# Nanobody design against Acb1

The target is the anti-CBASS protein Acb1 from Acinetobacter phage Ac42: MKLSDIDKGTYAAVKFDDSTLDMFQALQQIMELFNPVPRDKLHSTICFSRVKIPYIPLTEKMPIGSTHKLEVFEHNGKRALVVLLDSPYLESRHEYANILGATFDFPTYNPHVTLAYDIGAMEIPKHGVTGNPVVITHEYTEDLDLNWKP

Starting nanobody, numbered sequentially along the chain: QVQLVESGGALVQPGGSLRLSCAASGFTFNDGIMRWYRQAPGKEREWVAAINLRLGKTTYEDSVKGRFTISRDDARNTVYLQMNSLKPEDTAVYYCAAQQIEDMYRDPFFFDYEHWGQGTQVTVSS

Predicted starting complex, target first:
């Protein structure tokens, strides 16, 4: 790590093929969500590191596992609807980032896709989506500006 | 850069009506979420209503459903909160907050910042 990288981090994530996006959008539509994540923004995070790492993204289309269950994440006073993924691929890629020196803000890595924000007090079944195949088109990376404000 | 200006707060009698305005600048209006919050004296700030300006969808906290209506004027980059059948418990400072939808899709959620106005006082009293 260079000294010039002290205020930068690394973000890595995956994008999905059309059949997987169609399945996520069908879930969004059934639940009449106020703030569904747009199709072109659906993703799953591999790495959100506060330290810059030399992560090399894989660009091949491939199956990575399946959906496990719906869950609610609560963060900064807001509730989000997510699909947890059963993905040995994502777990392996997260560990690749760890080997390169990535940090991680949470005690465990839970591969997931955020389907919606601002779900309020919505109650959801925890196991209505198990076993739907998940296929990615590619990984991508971005530099994180740790001082970034909107 | 992003600026939100609330207006329209006033003293009204129970059962009265009031329309609050939130004018936005420095913000891509058609790609935003705008939210109304309120804070009564001695209480924590609470969410009241929201509009997804990209999708045209609205949502409301249960105690205001049917009484409050959120709407928009795209020509003025302004969101309104029409408050009808006002009750003393609606007394609060009302805040407008805004967020670019484009900025919401980074994990973890803590990079998800709202821009806030300064608030406008609504008092419902005889």

All structures and changes in binding described here are computed, not measured.

## Round 1: R54->N and I101->L

Binder R54, in CDR2, rests against target P38, while I101, in CDR3, has no stable partner. With both swaps, predicted binding is unchanged, and the starting sequence remains the working design. N54 gives up the P38 contact and L101 only grazes target N35, suggesting that the arginine's packing is dispensable.

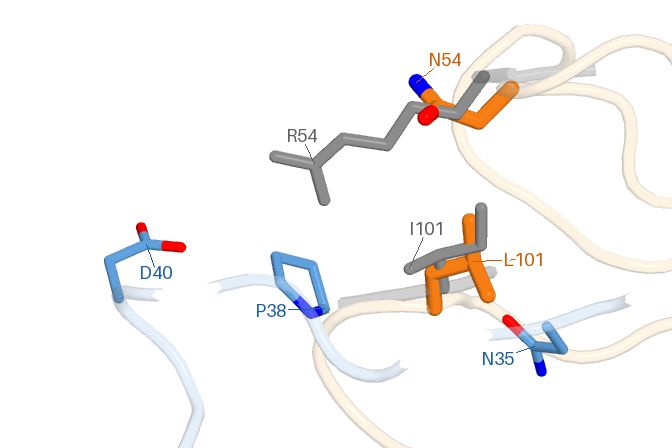
R54->N and I101->L, with old side chains in gray, new ones in orange, and target N35, P38 and D40 in blue. In every panel, a dashed line is a polar contact in that particular model; the text follows the consensus of the predictions, so the two can differ.

## Round 2: Y105->F

Y105, in CDR3, lies against target V37, P38, K41 and Y117, and its backbone hydrogen-bonds to H43. The swap is predicted to be tolerated but is not kept. Phenylalanine loses that bond, retains the packing and adds target P36, so the ring probably matters more than the hydroxyl.

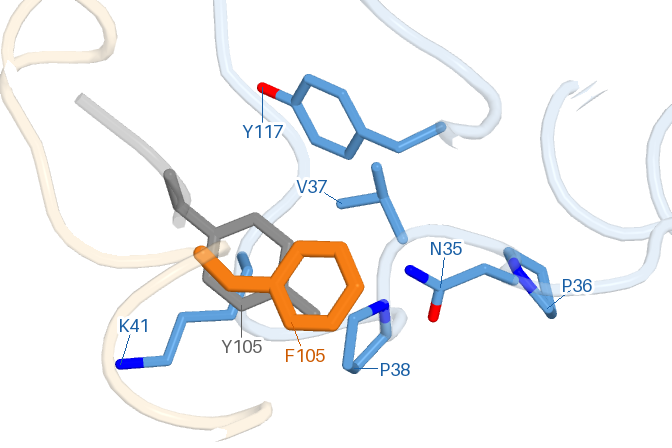
Y105->F among target P36, V37, P38, K41 and Y117.

## Round 3: R106->K and P108->K

In CDR3, R106 forms a salt bridge with target E142, and P108 sits against target F48 and F106. The pair ranks slightly higher and becomes the working design. K106 loses the bridge, while K108 still meets target F106. The binder shifts, bringing its F109 onto target R50 and its F110 onto target W148, which may offset the loss.

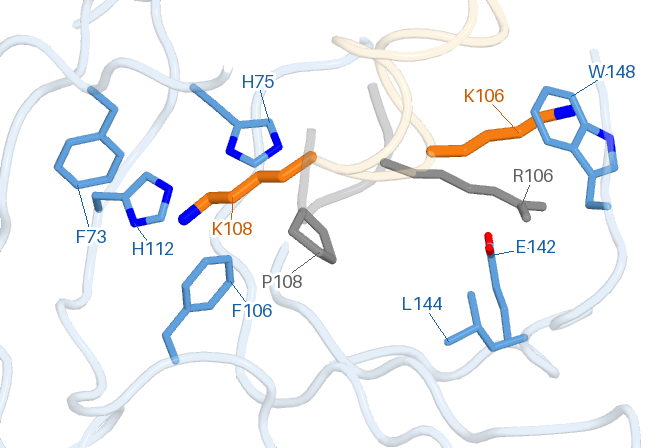
R106->K and P108->K with target F106, H112, E142 and W148.

## Round 4: K108->E

Binder K108 leans on target F106. Reversing its charge leaves predicted binding about the same, so lysine stays. E108 hydrogen-bonds to target H112 and T114, but binder F109 and F110 lose packing as the pose moves. The gains and losses may cancel.

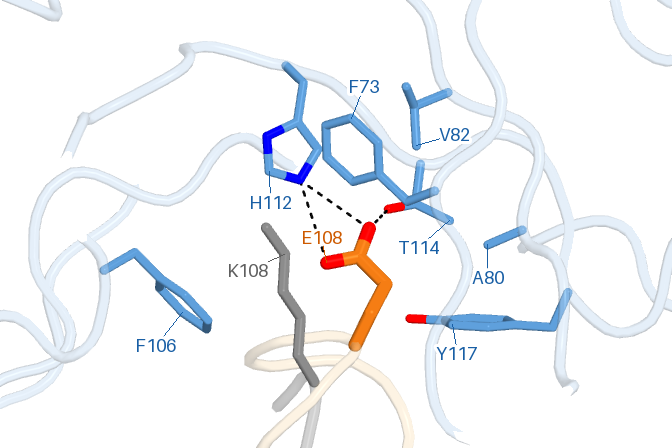
K108->E with target F106, H112, T114 and Y117.

## Round 5: D103->S

D103, in CDR3, only brushes target W148 and P150. The variant ranks level with the working design and is set aside. Serine finds no lasting partner, and binder R35 loses both its salt bridge to target D118 and its unfavorable closeness to target K78. The aspartate seems to contribute little.

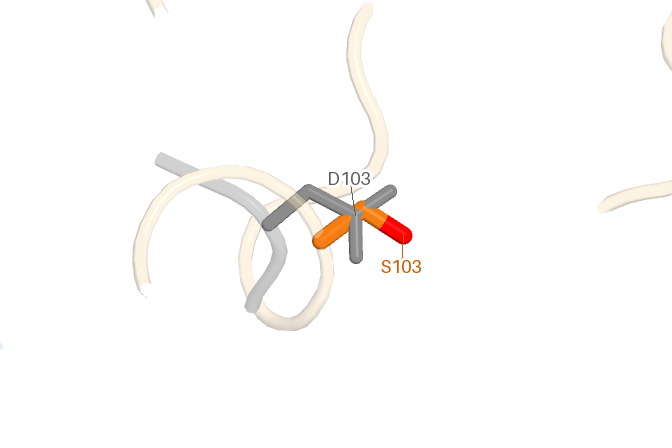
D103->S, with the old binder laid onto the new pose and no target residue near enough to draw.

## Round 6: K106->R

Binder K106 makes glancing contact with target W148. Predicted binding is unchanged when arginine returns, and the swap is not retained. R106 only skims target E142 and L144, and the failure to regain the salt bridge may explain the flat result.

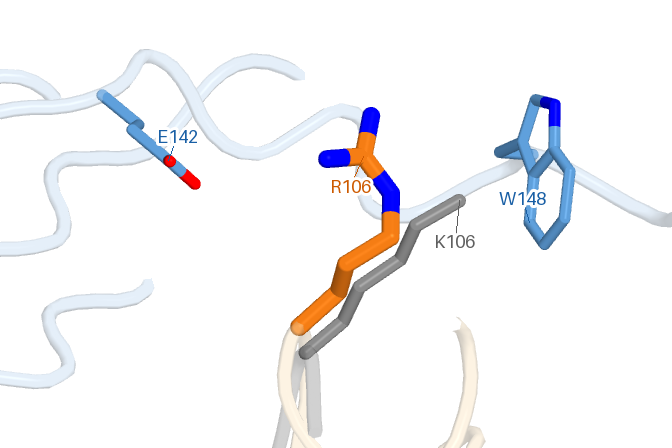
K106->R near target E142 and W148.

## Round 7: E102->P and D103->S

E102, in CDR3, forms a salt bridge with target K41, while D103 lightly touches target W148 and P150. This pair comes out far behind in the prediction and is dropped. The model cannot place the binder reliably, so no new contacts can be read. Since D103->S alone is tolerated, proline is the likely cause: it removes the charge facing target K41 and may distort the loop.

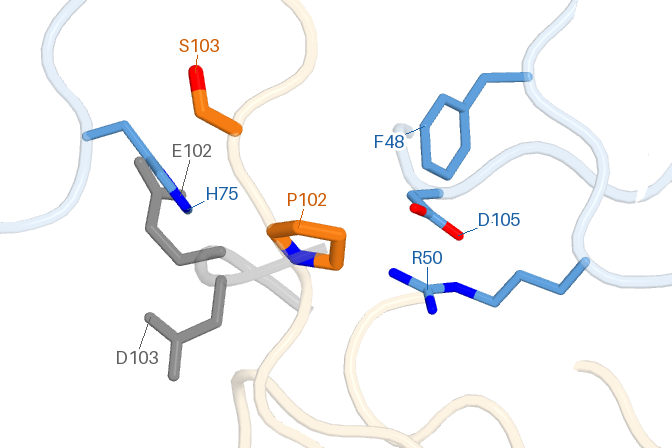
E102->P and D103->S, with the old binder laid onto the new pose and target F48, R50, H75 and D105 drawn.

## Round 8: I101->L, K106->R and K108->E

Binder I101 has no regular partner, K106 grazes target W148, and K108 contacts target F106. Predicted binding is improved, and all three swaps enter the working design. R106 regains its bridge to target E142 and lies against Y11 and F48. E108 also meets target F48, while L101 brushes target N35, now hydrogen-bonded to binder Y105. Each swap has appeared in a neutral round, so the benefit probably depends on combining them.

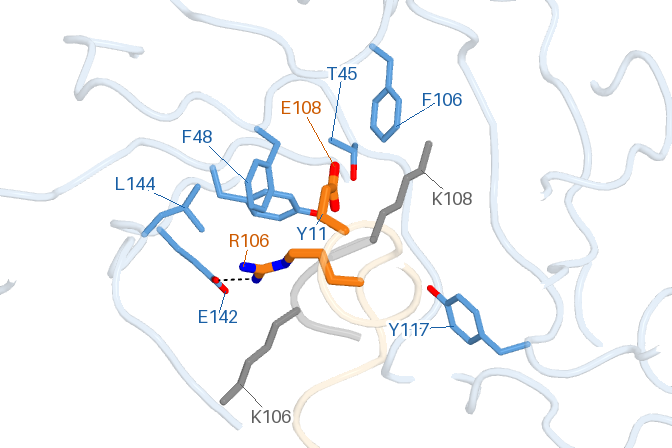
K106->R and K108->E with target Y11, F48, F106 and E142.

## Round 9: E108->F

Binder E108 rests on target F48. With phenylalanine, the design is more likely to bind, by the model, and the swap is carried forward. F108 shows no persistent contact in this prediction, so the contacts do not explain the gain.

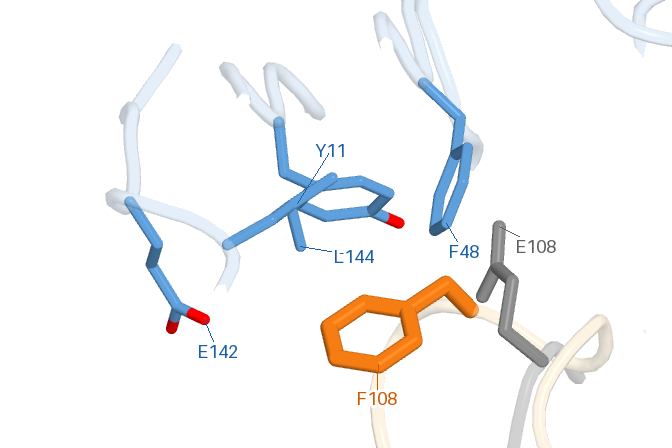
E108->F, with the old binder laid onto the new pose, near target Y11, F48, E142 and L144.

## Round 10: M104->L and Y113->G

In CDR3, M104 lies against target Y117, and Y113 against target W148 and P150. The pair comes out slightly ahead in the prediction and is adopted. L104 keeps the packing and adds a backbone hydrogen bond to target Y117, which also bonds to binder D107. G113 hardly reaches target W148, but binder F109 moves onto it. A better fit around Y117 may outweigh the lost ring, though neither swap is tested alone here.

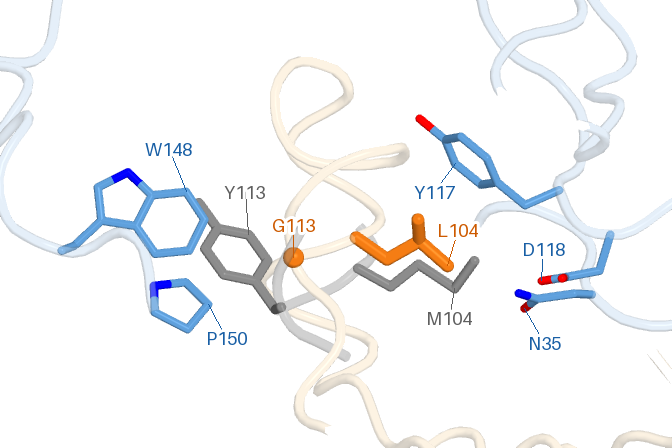
M104->L and Y113->G with target Y117, W148 and P150.

## Round 11: F108->E and G113->Y

In the working design as now modelled, F108 contacts target Y11, F48 and L144, and G113 just reaches target W148. The double reversal ranks higher and is kept. E108 hydrogen-bonds to target H112 and T114, Y113 covers target W148, and binder D112 gains a salt bridge to target K78.

Either swap could be responsible, and round 9 shows that glutamate is not always preferred at 108. This design differs from that of round 8 only by M104->L, which suggests that leucine helps in this setting.

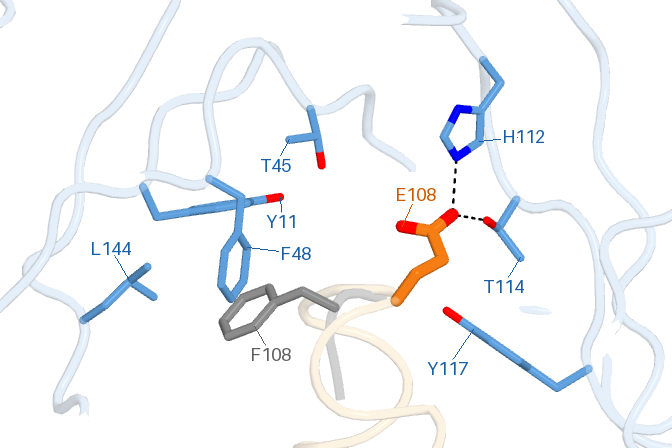
F108->E with target Y11, F48, H112, T114 and L144.

## Round 12: T28->I and T59->M

T28, in CDR1, has no consistent contact with the target, while T59, in CDR2, sits against target F34. Predicted binding is reduced, and the pair is discarded. M59 keeps F34 and extends to target D118 and G120, while I28 stays unengaged. Binder Y105, E108 and F109 all lose some packing, so the longer methionine may be nudging CDR3 out of place.

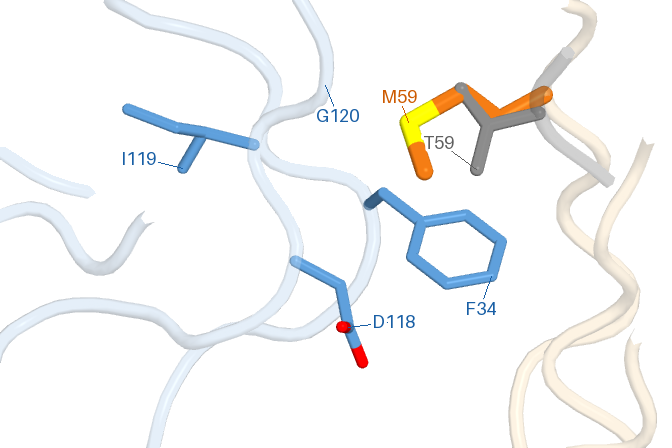
T59->M with target F34, D118, I119 and G120.

## Round 13: K57->R, L104->M and F110->I

K57, in CDR2, hydrogen-bonds to the backbone of target L33 and lies on F34. In CDR3, L104 engages target Y117 and F110 skims target W148. Together the swaps are predicted to be damaging, and the working design stands.

In a shifted pose, R57 trades the backbone bond for a salt bridge with target E32, M104 lacks the bond to target Y117, and I110 meets target F48. Binder E108 also loses its bond to target H112. The lost hydrogen bonds may outweigh the new contacts, but no single swap can be blamed.

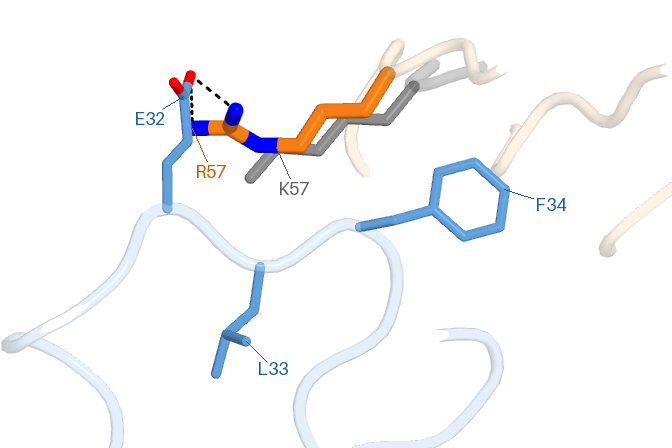
K57->R with target E32, L33 and F34.

## Round 14: T28->I

Binder T28 has no stable partner on the target. On its own, the swap is predicted to be advantageous and joins the working design. I28 makes no lasting contact either, although binder E108 gains packing with target Y117, and binder F111 with target D118. Any effect appears indirect, and the contacts do not reveal its route. The result points to T59->M as the liability in round 12.

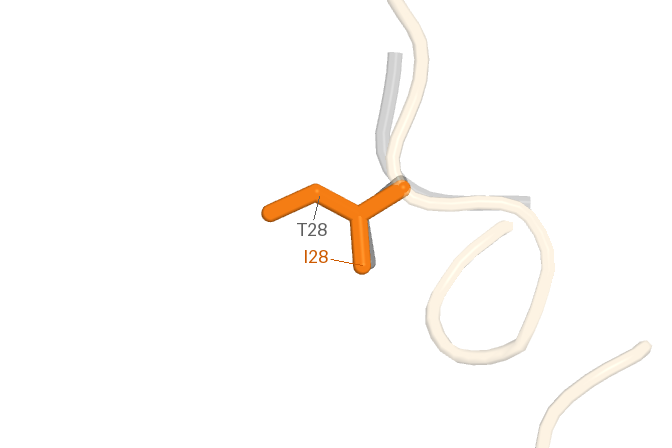
T28->I, with no target residue near enough to draw.

## The resulting design

The best design is that of round 14, which carries T28->I, I101->L, M104->L and P108->E relative to the start. It ranks far higher than the starting nanobody, and its interface is predicted with confidence.

Final sequence: QVQLVESGGALVQPGGSLRLSCAASGFIFNDGIMRWYRQAPGKEREWVAAINLRLGKTTYEDSVKGRFTISRDDARNTVYLQMNSLKPEDTAVYYCAAQQLEDLYRDEFFFDYEHWGQGTQVTVSS

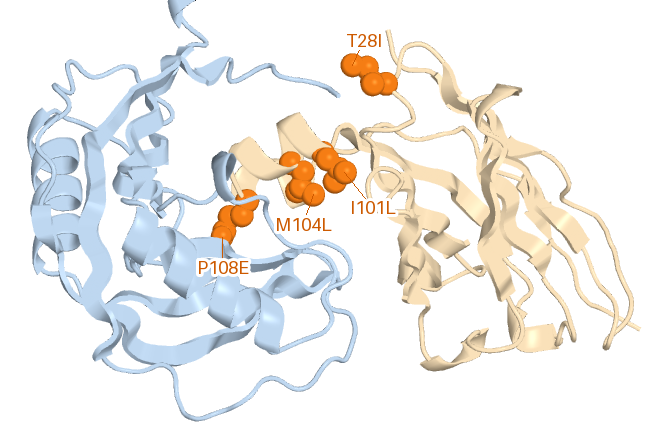
The whole final complex, with the target in pale blue, the binder in pale orange and side chains that differ from the start as orange spheres.

## What Acb1 wants from a binder

The predictions favor an interface carried mainly by CDR3, with complementary charges: binder E102 at target K41, R106 at target E142, and D112 and E114 at target K78. They also favor leucine at 104 against target Y117 and an aromatic ring at 105 over target V37 and P38. The binder's F109, F110, F111 and Y113 add packing around target F48, Y117, W148 and P150.

Position 108 depends on context. Phenylalanine is favored in one setting, but the best design uses glutamate to hydrogen-bond with target H112 and T114, beside binder D107, which bonds to target Y11 and T45. Outside CDR3, binder I33, A50, N52, K57 and T59 surround target F34, and isoleucine is favored at 28 for no evident structural reason.

The predictions argue against proline at 102, methionine at 59, and the combination of K57->R, L104->M and F110->I. They give no reason to seek an extra contact at the expense of the existing CDR3 fit.